The target is a DUF4189 domain-containing protein from Hymenobacter, and the sequence here may cover just one domain. The site combines tyrosine-rich strands, one face of a helix and nearby loops, with several charged residues among the aromatic rings.

Target sequence: MKAFLFLAAFILFPLAKSNAQTAAYLCSQTGAYGYCYGNSNVNGCAYNMCVKYGGTSPYSVFSTSSKGYGALVVGTGSNGVRVIGASGGYSSGADAVNRAKNECISRGGQNIYVADTWNDQN

The binder is a 122-residue nanobody that starts as: QVQLVESGGGLVQPGGSLRLSCAASGFTFDPGIMGWYRQAPGKQRELVARFFFGGGTNYADSVKGRFTISGDNAKNTVYLQMNSLKPEDTAVYYCNARRPGRLPRSDEASYWGQGTQVTVSS

The two are predicted to dock like this:
């Protein structure tokens, strides 16, 4: 039992493989959001930022393990609550922006604008 | 009105250290991201480091391992510890703060400081 569990735990290193390079979180109820890239805990960072600005139930809207270009697009949903689209891991800034715009629109975003862009090489 | 106040720039010899500070002042201001950019004469402004108040940091490759960004949530202040300074670090350093809007609707904002000169010369 002990030997098998330890071996399984070592073999199960993939279970601790959450190594996202970019993450974005949104609270659909409040429109709060957070995002982070290029550090050791981007999911926690993005989640905590969403909570900081009024996220009562943040959920992940984007995550990637890939370095590269990313963008954050902000819009207003039909209920008047803020929505976002996010992207990361692209080889070009233009593609990252276009993807983030499409993601925001797919969540019902209107009057959208690009709030941030980056090139994560960390 | 929100203002970003930079301090700590100056003249230093190669291999030396400086610590820059950037504090938000004015009405209640609660940034999600603060960062440092720099611009040398004749060059484009470039990102140096970002501090995510959700818990994370990101660095330009040219400063990684030499510069450390840190923050004080209670004071809405970030610091840039610059070690092992090189002549190519000579630039005006600008603080930038990014604030997702407060609930229920957005007063999202991005703010810039006036800049502080860092000169590294032998």
């Amino acid at each position: 039992m002990k030997a098998f569990l330890f071996l399984a735990a070592f073999i199960l290193f993939p279970l601790a493989k959450s190594n996202a390079q970019t993450a974005a979180y949104l609270c659909s109820q409040t429109g709060a959001y957070g995002y982070c890239y290029g550090n050791s805990n981007v999911n926690g960072c993005a989640y905590n930022m969403c909570v900081k600005y009024g996220g009562t139930s943040p959920y992940s809207v984007f995550s990637t393990s890939s370095k590269g270009y990313g963008a954050l697009v902000v819009g207003t949903g039909s209920n008047g609550v803020r929505v976002i689209g996010a992207s990361g891991g692209y080889s070009s800034g233009a593609d990252a922006v276009n993807r983030a715009k499409n993601e925001c629109i797919s969540r019902g975003g209107q009057n959208i604008y690009v709030a941030d862009t980056w090139n994560d090489q960390n | 009105q929100v203002q970003l106040v930079e301090s700590g720039g100056g003249l230093v010899q190669p291999g030396g250290s400086l610590r820059l500070s950037c504090a938000a002042s004015g009405f209640t201001f609660d940034p999600g991201i603060m960062g440092w950019y720099r611009q040398a004469p004749g060059k484009q402004r470039e990102l140096v480091a970002r501090f995510f108040f959700g818990g994370g940091t990101n660095y330009a490759d040219s400063v990684k391992g030499r510069f450390t960004i840190s923050g004080d949530n209670a004071k809405n202040t970030v610091y840039l510890q610059m070690n092992s300074l090189k002549p190519e670090d000579t630039a005006v350093y600008y603080c930038n703060a990014r604030r997702p809007g407060r609930l229920p609707r957005s007063d999202e904002a991005s703010y810039w400081g006036q800049g502080t000169q860092v000169t590294v010369s032998s």

All structures and outcomes here are computed predictions, and none was measured at the bench. Residues are numbered sequentially along each chain, with no antibody numbering scheme. Each design makes several swaps in the incumbent, the best binder so far, mostly ruling out verdicts on single swaps. CDR1, CDR2 and CDR3 are the nanobody's binding loops.

The first design combines G56S in CDR2 with R98K, P100G and R102G in CDR3. Binder R98 forms a salt bridge with target D116, binder P100 rests on target Y33 and Y53, and the other two only graze the surface. Predicted affinity is far lower, and no reliable pose emerges. Glycine may cost the loop both proline's stiffness and its contact with the tyrosines.

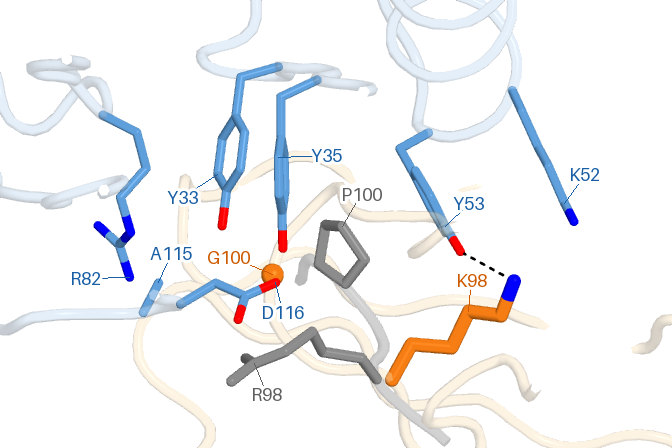
R98K and P100G near target Y33, Y53 and D116, with old side chains gray, new ones orange and target residues blue. Throughout, dashed lines are the polar contacts of just the one model drawn; the discussion ignores those that don't recur across predictions.

Next come D30S, F52Y, N58V and S106T. In CDR1, D30 pairs with target K52. In CDR2, F52 sits against target C36, Y37, C45 and M49, while N58 lies on target Y37 and hydrogen-bonds to the target's G38 backbone. Binder S106 brushes target R82. This design has much lower predicted affinity and no dependable pose. Tyrosine's hydroxyl may fit poorly in that largely nonpolar patch.

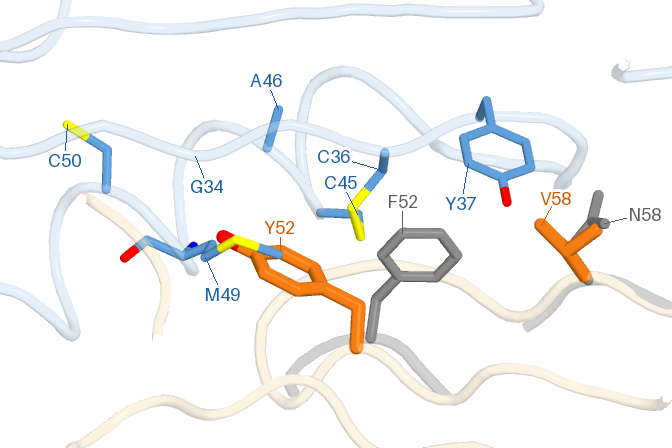
F52Y and N58V, overlaid on the earlier pose, near target C36, Y37, C45 and M49.

Another design joins F52Y to G54Q, G55T and G101N. The backbones of binder G54 and G101 hydrogen-bond to target N48 and R82 respectively, and binder G55 skims target N39 and C45. Predicted affinity comes out far lower, with the placement uncertain. Besides the added hydroxyl, replacing glycines could strain turns or crowd places where the backbone approaches the target.

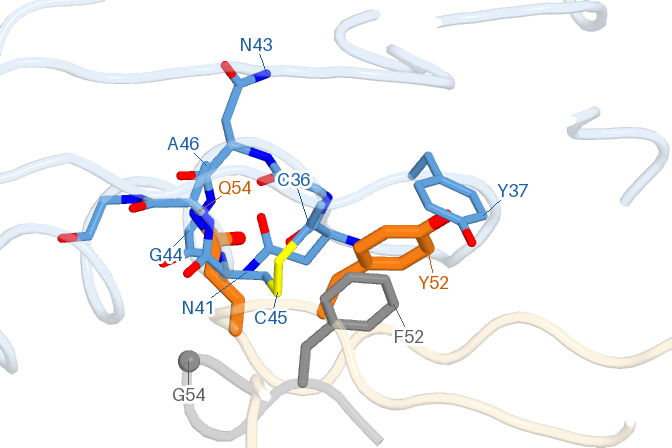
F52Y and G54Q, overlaid on the earlier pose, near target Y37, G44 and C45.

T57R, N58S and Y59Q rewrite the end of CDR2, alongside R102Y. Binder N58 holds target Y37 and G38, the binder's Y59 backbone bonds to target N122, and the other two make glancing contact. The result is sharply lower predicted affinity and no trustworthy pose. Serine may be too short to do asparagine's job.

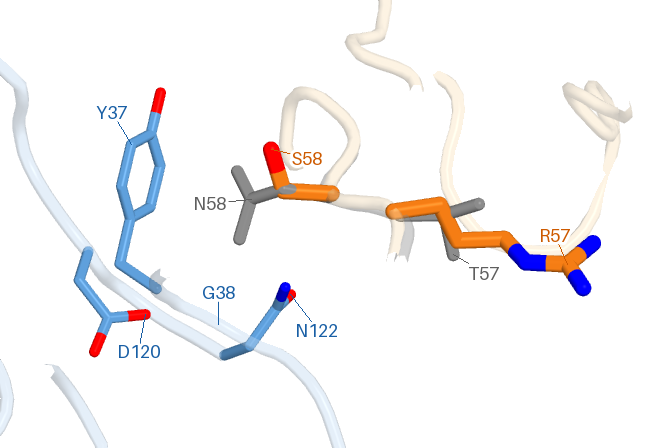
N58S and T57R beside target Y37, G38, D120 and N122.

The next set is D30I, P104M, R105M and E108H. Binder D30 pairs with target K52, while binder E108 hydrogen-bonds to target Y33 and leans on target Y113. The other two contribute little contact. Predicted affinity is much lower, and the binder has no settled position. Losing the salt bridge or reshaping CDR3 could be responsible.

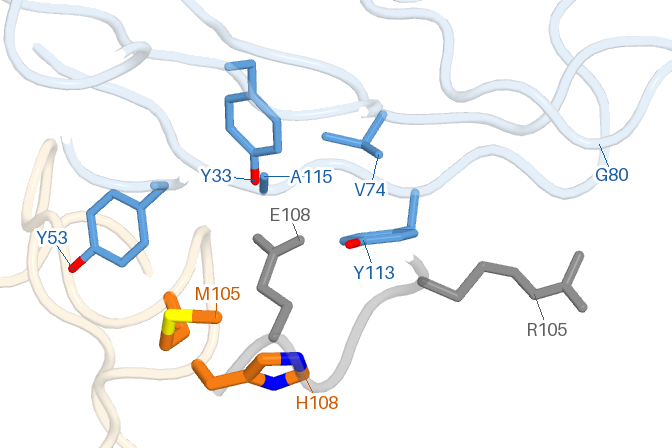
E108H and R105M with target Y33, G80 and Y113.

R98K, R99P, P100G and L103R all fall in CDR3. The old residues at 98 through 100 reach target A115, D116, Y33 and Y53, and binder L103 lies against target T30 and G54. Far lower predicted affinity follows, without a reliable pose. Moving a proline one position earlier and leaving glycine behind plausibly changes the loop's path.

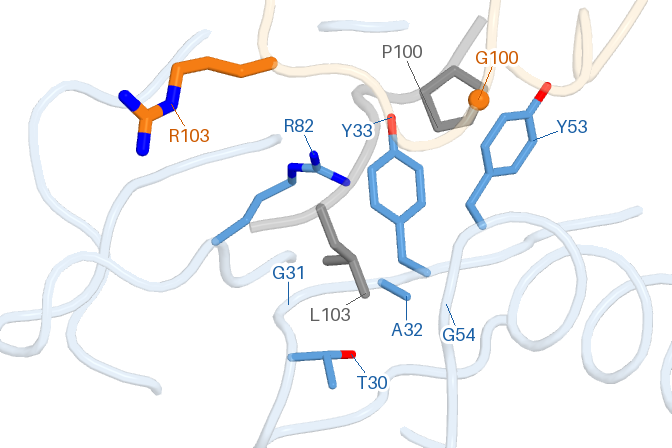
L103R and P100G, overlaid on the earlier pose, near target T30, Y33, Y53 and R82.

Now take F52W, R98K, P100Q and E108I. Binder F52 occupies the patch around target C36 and C45, and binder R98 pairs with target D116. Binder P100 and E108 both meet target Y33, along with target Y53 and Y113 respectively. Predicted affinity is higher, so this becomes the incumbent and all four swaps carry forward.

Binder W52 stays against target C36, Y37 and C45 and adds a hydrogen bond to the target's Y35 backbone. Binder Q100 still lies on target Y33 and Y53, but also hydrogen-bonds to the target's Y33 backbone, Y53 and R82. Tryptophan and glutamine can each combine packing with hydrogen bonding, which may explain the gain. Meanwhile, binder K98 touches target D116 without the salt bridge, and binder I108 bonds to target Y113 through its own backbone.

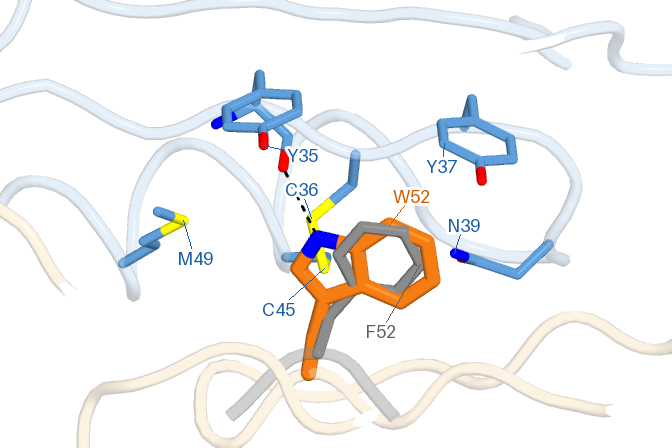
F52W among target Y35, C36, Y37, C45 and M49.

On this base come D30F, F53D, Y59S and P104F. Binder D30 and Y59 bond to target K52 and N122, while binder F53 and P104 graze target K52 and G80. Predicted affinity is far lower. The new D53 forms a salt bridge with target K52, but binder F30 and S59 lose steady contact, and binder F104 only brushes target R82. Relocating the salt bridge apparently cannot offset the other changes.

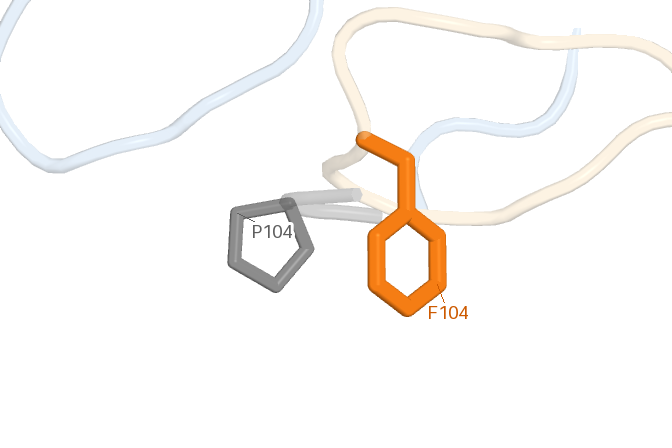
P104F, with the old binder overlaid on the new pose and no target residue near enough to draw.

W52S, N58H, Q100V and S106A follow. Binder W52, N58 and Q100 each pack against the target and bond to its backbone, whereas binder S106 just reaches target R82. The design's predicted affinity is much lower, and its pose is unresolved. Serine cannot fill tryptophan's space and valine lacks glutamine's amide, so either could undermine the interface.

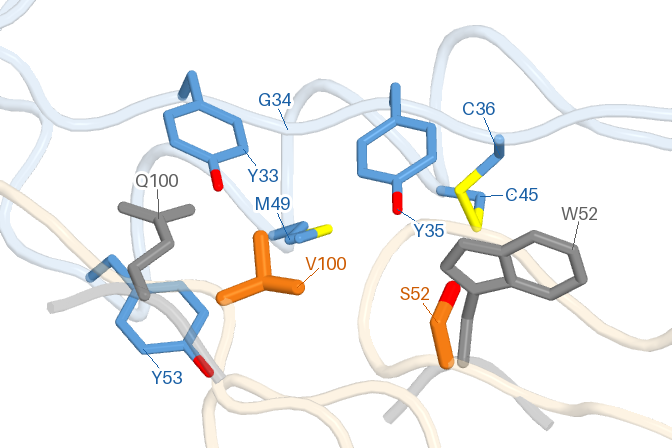
Q100V and W52S, overlaid on the earlier pose, near target Y33, Y35, C45 and Y53.

Consider I33S, K98R, Q100G and P104A. In CDR1, I33 rests on target Y35 and M49. Binder K98 touches target D116, binder Q100 engages target Y33, Y53 and R82, and binder P104 skims target G80. Predicted affinity ends up far lower. Binder S33 loses steady contact, binder G100 hardly reaches the tyrosines, and the pose shifts. Despite some new contacts, the salt bridge from binder R50 to target D116 disappears. The larger side chains at 33 and 100 probably help position the whole nanobody.

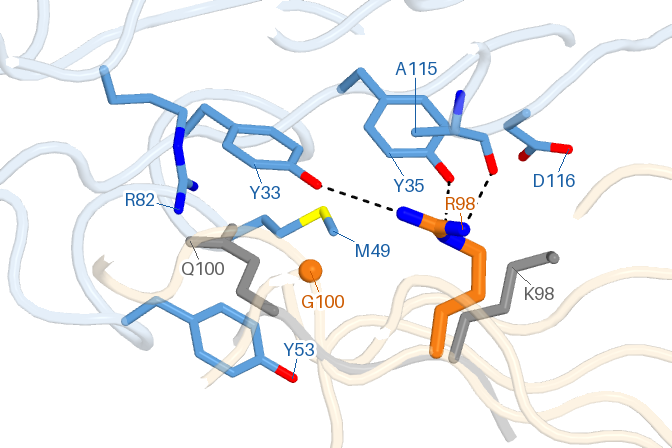
K98R and Q100G with target Y33, Y53, R82 and D116.

The next design carries G54V, L103M, R105T and D107E. Binder G54 bonds to target N48, binder L103 covers target T30, G31 and R82, and binder D107 meets target Y113. Binder R105 has no lasting partner. Predicted affinity is much lower, with no credible pose. A branched valine may not fit where glycine brings CDR2 close to the helix.

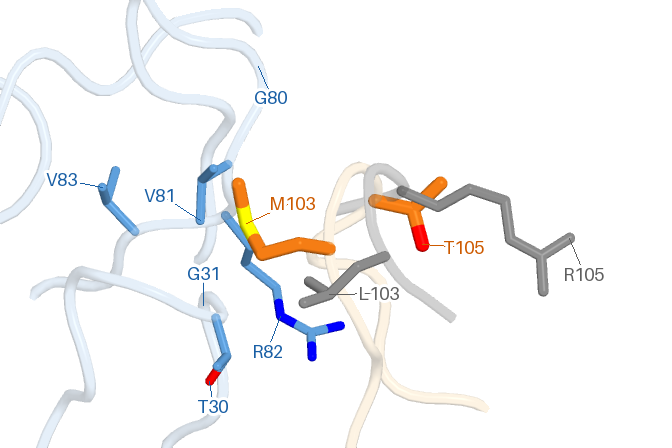
L103M and R105T, overlaid on the earlier pose, near target T30, G31, G80 and R82.

I33L, F53V, G56I and Y59F all introduce nonpolar side chains. Binder I33 sits on target Y35 and M49, binder F53 and G56 graze target K52 and N39, and binder Y59 bonds to target N122. Predicted affinity is far lower. Binder V53 and I56 gain packing, but binder L33 moves to target K52 and Y53. The target also loses the salt bridge at D116 and hydrogen bonds at N48 and the Y35 backbone. Extra packing seems a poor trade for the original arrangement.

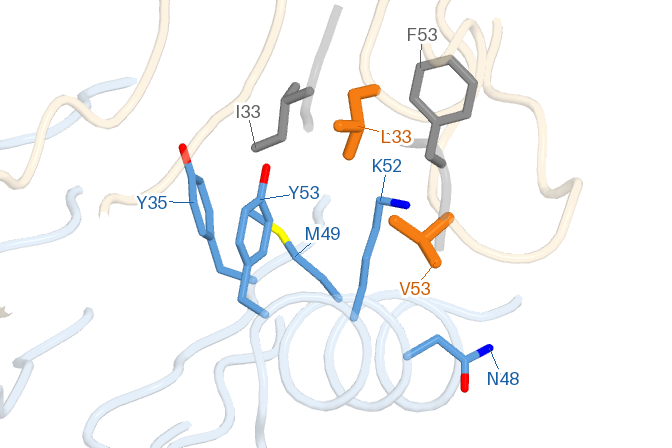
I33L and F53V beside target Y35, N48, M49, K52 and Y53.

Back in CDR3, the swaps are K98R, R99P, Q100G and I108E. Binder K98 touches target D116, binder R99 brushes target Y53, binder Q100 bonds to target Y33, Y53 and R82, and binder I108 bonds to target Y113. Much lower predicted affinity results. Binder R98 regains its salt bridge, but the pose shifts and the other three retain little or no contact. That bridge appears insufficient to compensate for the altered loop.

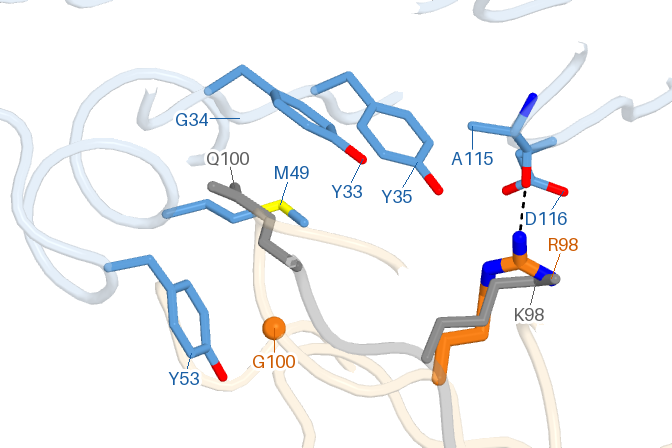
Q100G and K98R near target Y33, Y53, A115 and D116.

W52F, K98R and Q100P restore starting residues, accompanied by R105P. The outgoing W52 and Q100 bond to the target's backbone, binder K98 meets target D116, and binder R105 has no steady contact. Predicted affinity is far lower, and the pose is uncertain. Lost hydrogen bonds may contribute, but only E108I and R105P separate this design from the start, so the new proline may also distort CDR3.

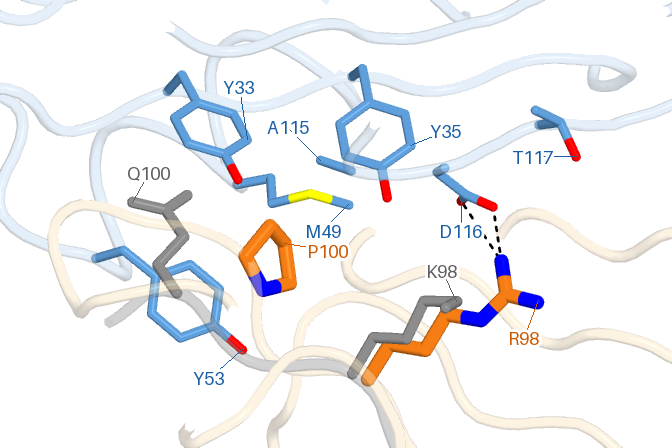
Q100P and K98R with target Y33, Y53 and D116.

P31M, W52Y, Y59V and Q100I span all three loops. Binder P31 lies against target K52 and Y53, and the others have hydrogen-bond partners that include target Y35, N122 and Y33 respectively. Predicted affinity is much lower, with no reliable placement. Tyrosine may not reproduce tryptophan's bonding geometry, and isoleucine's side chain cannot hydrogen-bond.

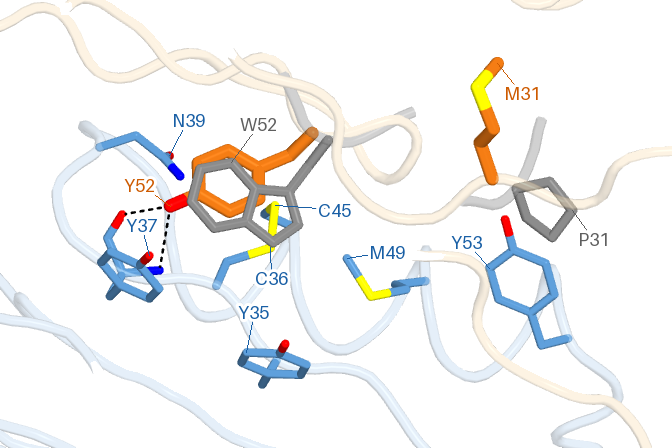
W52Y and P31M near target Y35, Y37, C45 and Y53.

Then come T57G, N58D, Y59L and L103Q. The old CDR2 residues run along target Y37, G38, N39 and N122, and binder L103 rests on target T30, G31 and R82. This gives far lower predicted affinity and an unresolved pose. Aspartate lacks asparagine's side-chain hydrogen-bond donor, which could matter, though there are no dependable contacts to confirm it.

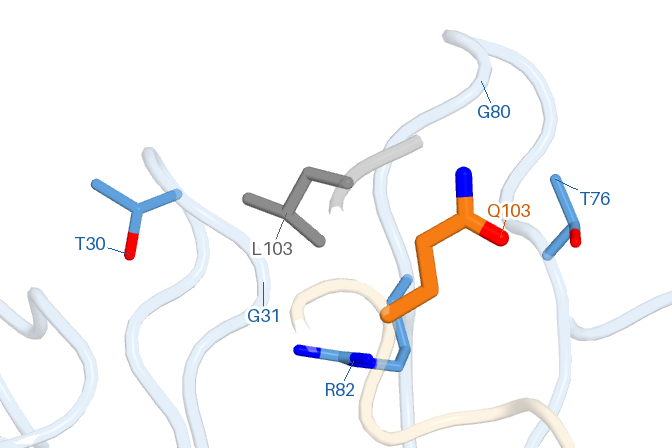
L103Q, overlaid on the earlier pose, beside target T30, G31 and R82.

R99E, L103G, R105G and S106T make up another CDR3 set. Binder L103 sits on target T30, G31 and R82, binder R99 and S106 graze target Y53 and R82, and binder R105 lacks a steady partner. Predicted affinity is higher, and all four swaps enter the incumbent.

Binder G103 gives up most of leucine's contact, but binder G105 bonds backbone to backbone with target G80, and binder T106 hydrogen-bonds to target R82 through both backbone and side chain. The binder's unchanged R102 now lies on target Y53 and bonds to the target's K52 backbone. The glycines may let the loop settle closer, and shedding positive charge may ease its approach to target R82.

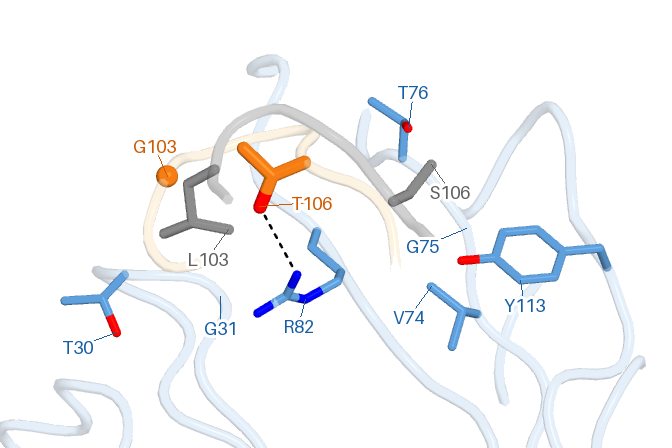
L103G and S106T with target T30, G31, R82 and Y113.

That design is the best overall, with far higher predicted affinity than the start and a confidently modelled interface. It carries F52W, R98K, R99E, P100Q, L103G, R105G, S106T and E108I.

Final sequence: QVQLVESGGGLVQPGGSLRLSCAASGFTFDPGIMGWYRQAPGKQRELVARFWFGGGTNYADSVKGRFTISGDNAKNTVYLQMNSLKPEDTAVYYCNAKEQGRGPGTDIASYWGQGTQVTVSS

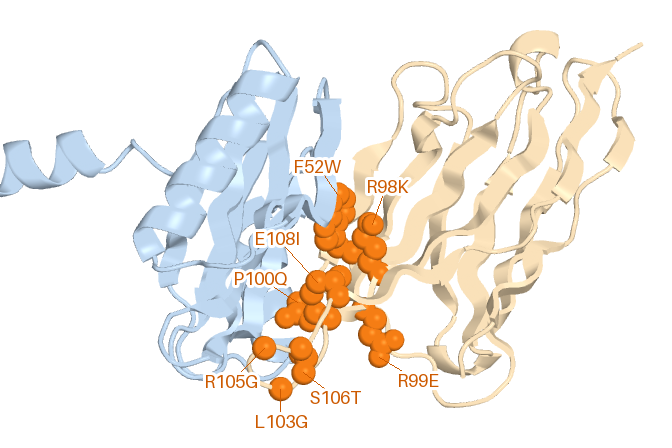
The final complex, with the target pale blue, the binder pale orange and side chains that differ from the start as orange spheres.

For this target, the predictions favor side chains that both pack and hydrogen-bond at the center of the site: tryptophan at binder 52, against target C36, Y37 and C45, and glutamine at binder 100, against target Y33 and Y53. Further along CDR3, they favor glycines at 103 and 105 together with threonine at 106, facing target G80 and R82. Isoleucine at binder 108 ends up against target Y33, R82 and Y113, and lysine suffices at binder 98. These choices arrived in groups, so their individual value remains an inference.

The favored designs also preserve the surrounding contacts. Binder D30 and R50 supply opposite charges for target K52 and D116, binder I33 covers target Y35 and M49, and binder G54, N58 and Y59 hydrogen-bond to target N48, G38 and N122.

On the binder, the predictions disfavor combinations containing tyrosine or serine at 52, glycine or branched nonpolar residues at 100, proline at 99 or 105, larger residues at 54, or replacements at 30, 33, 58 and 59. Above all, they favor adding hydrogen bonds, especially to the target's backbone, while keeping the established pose intact.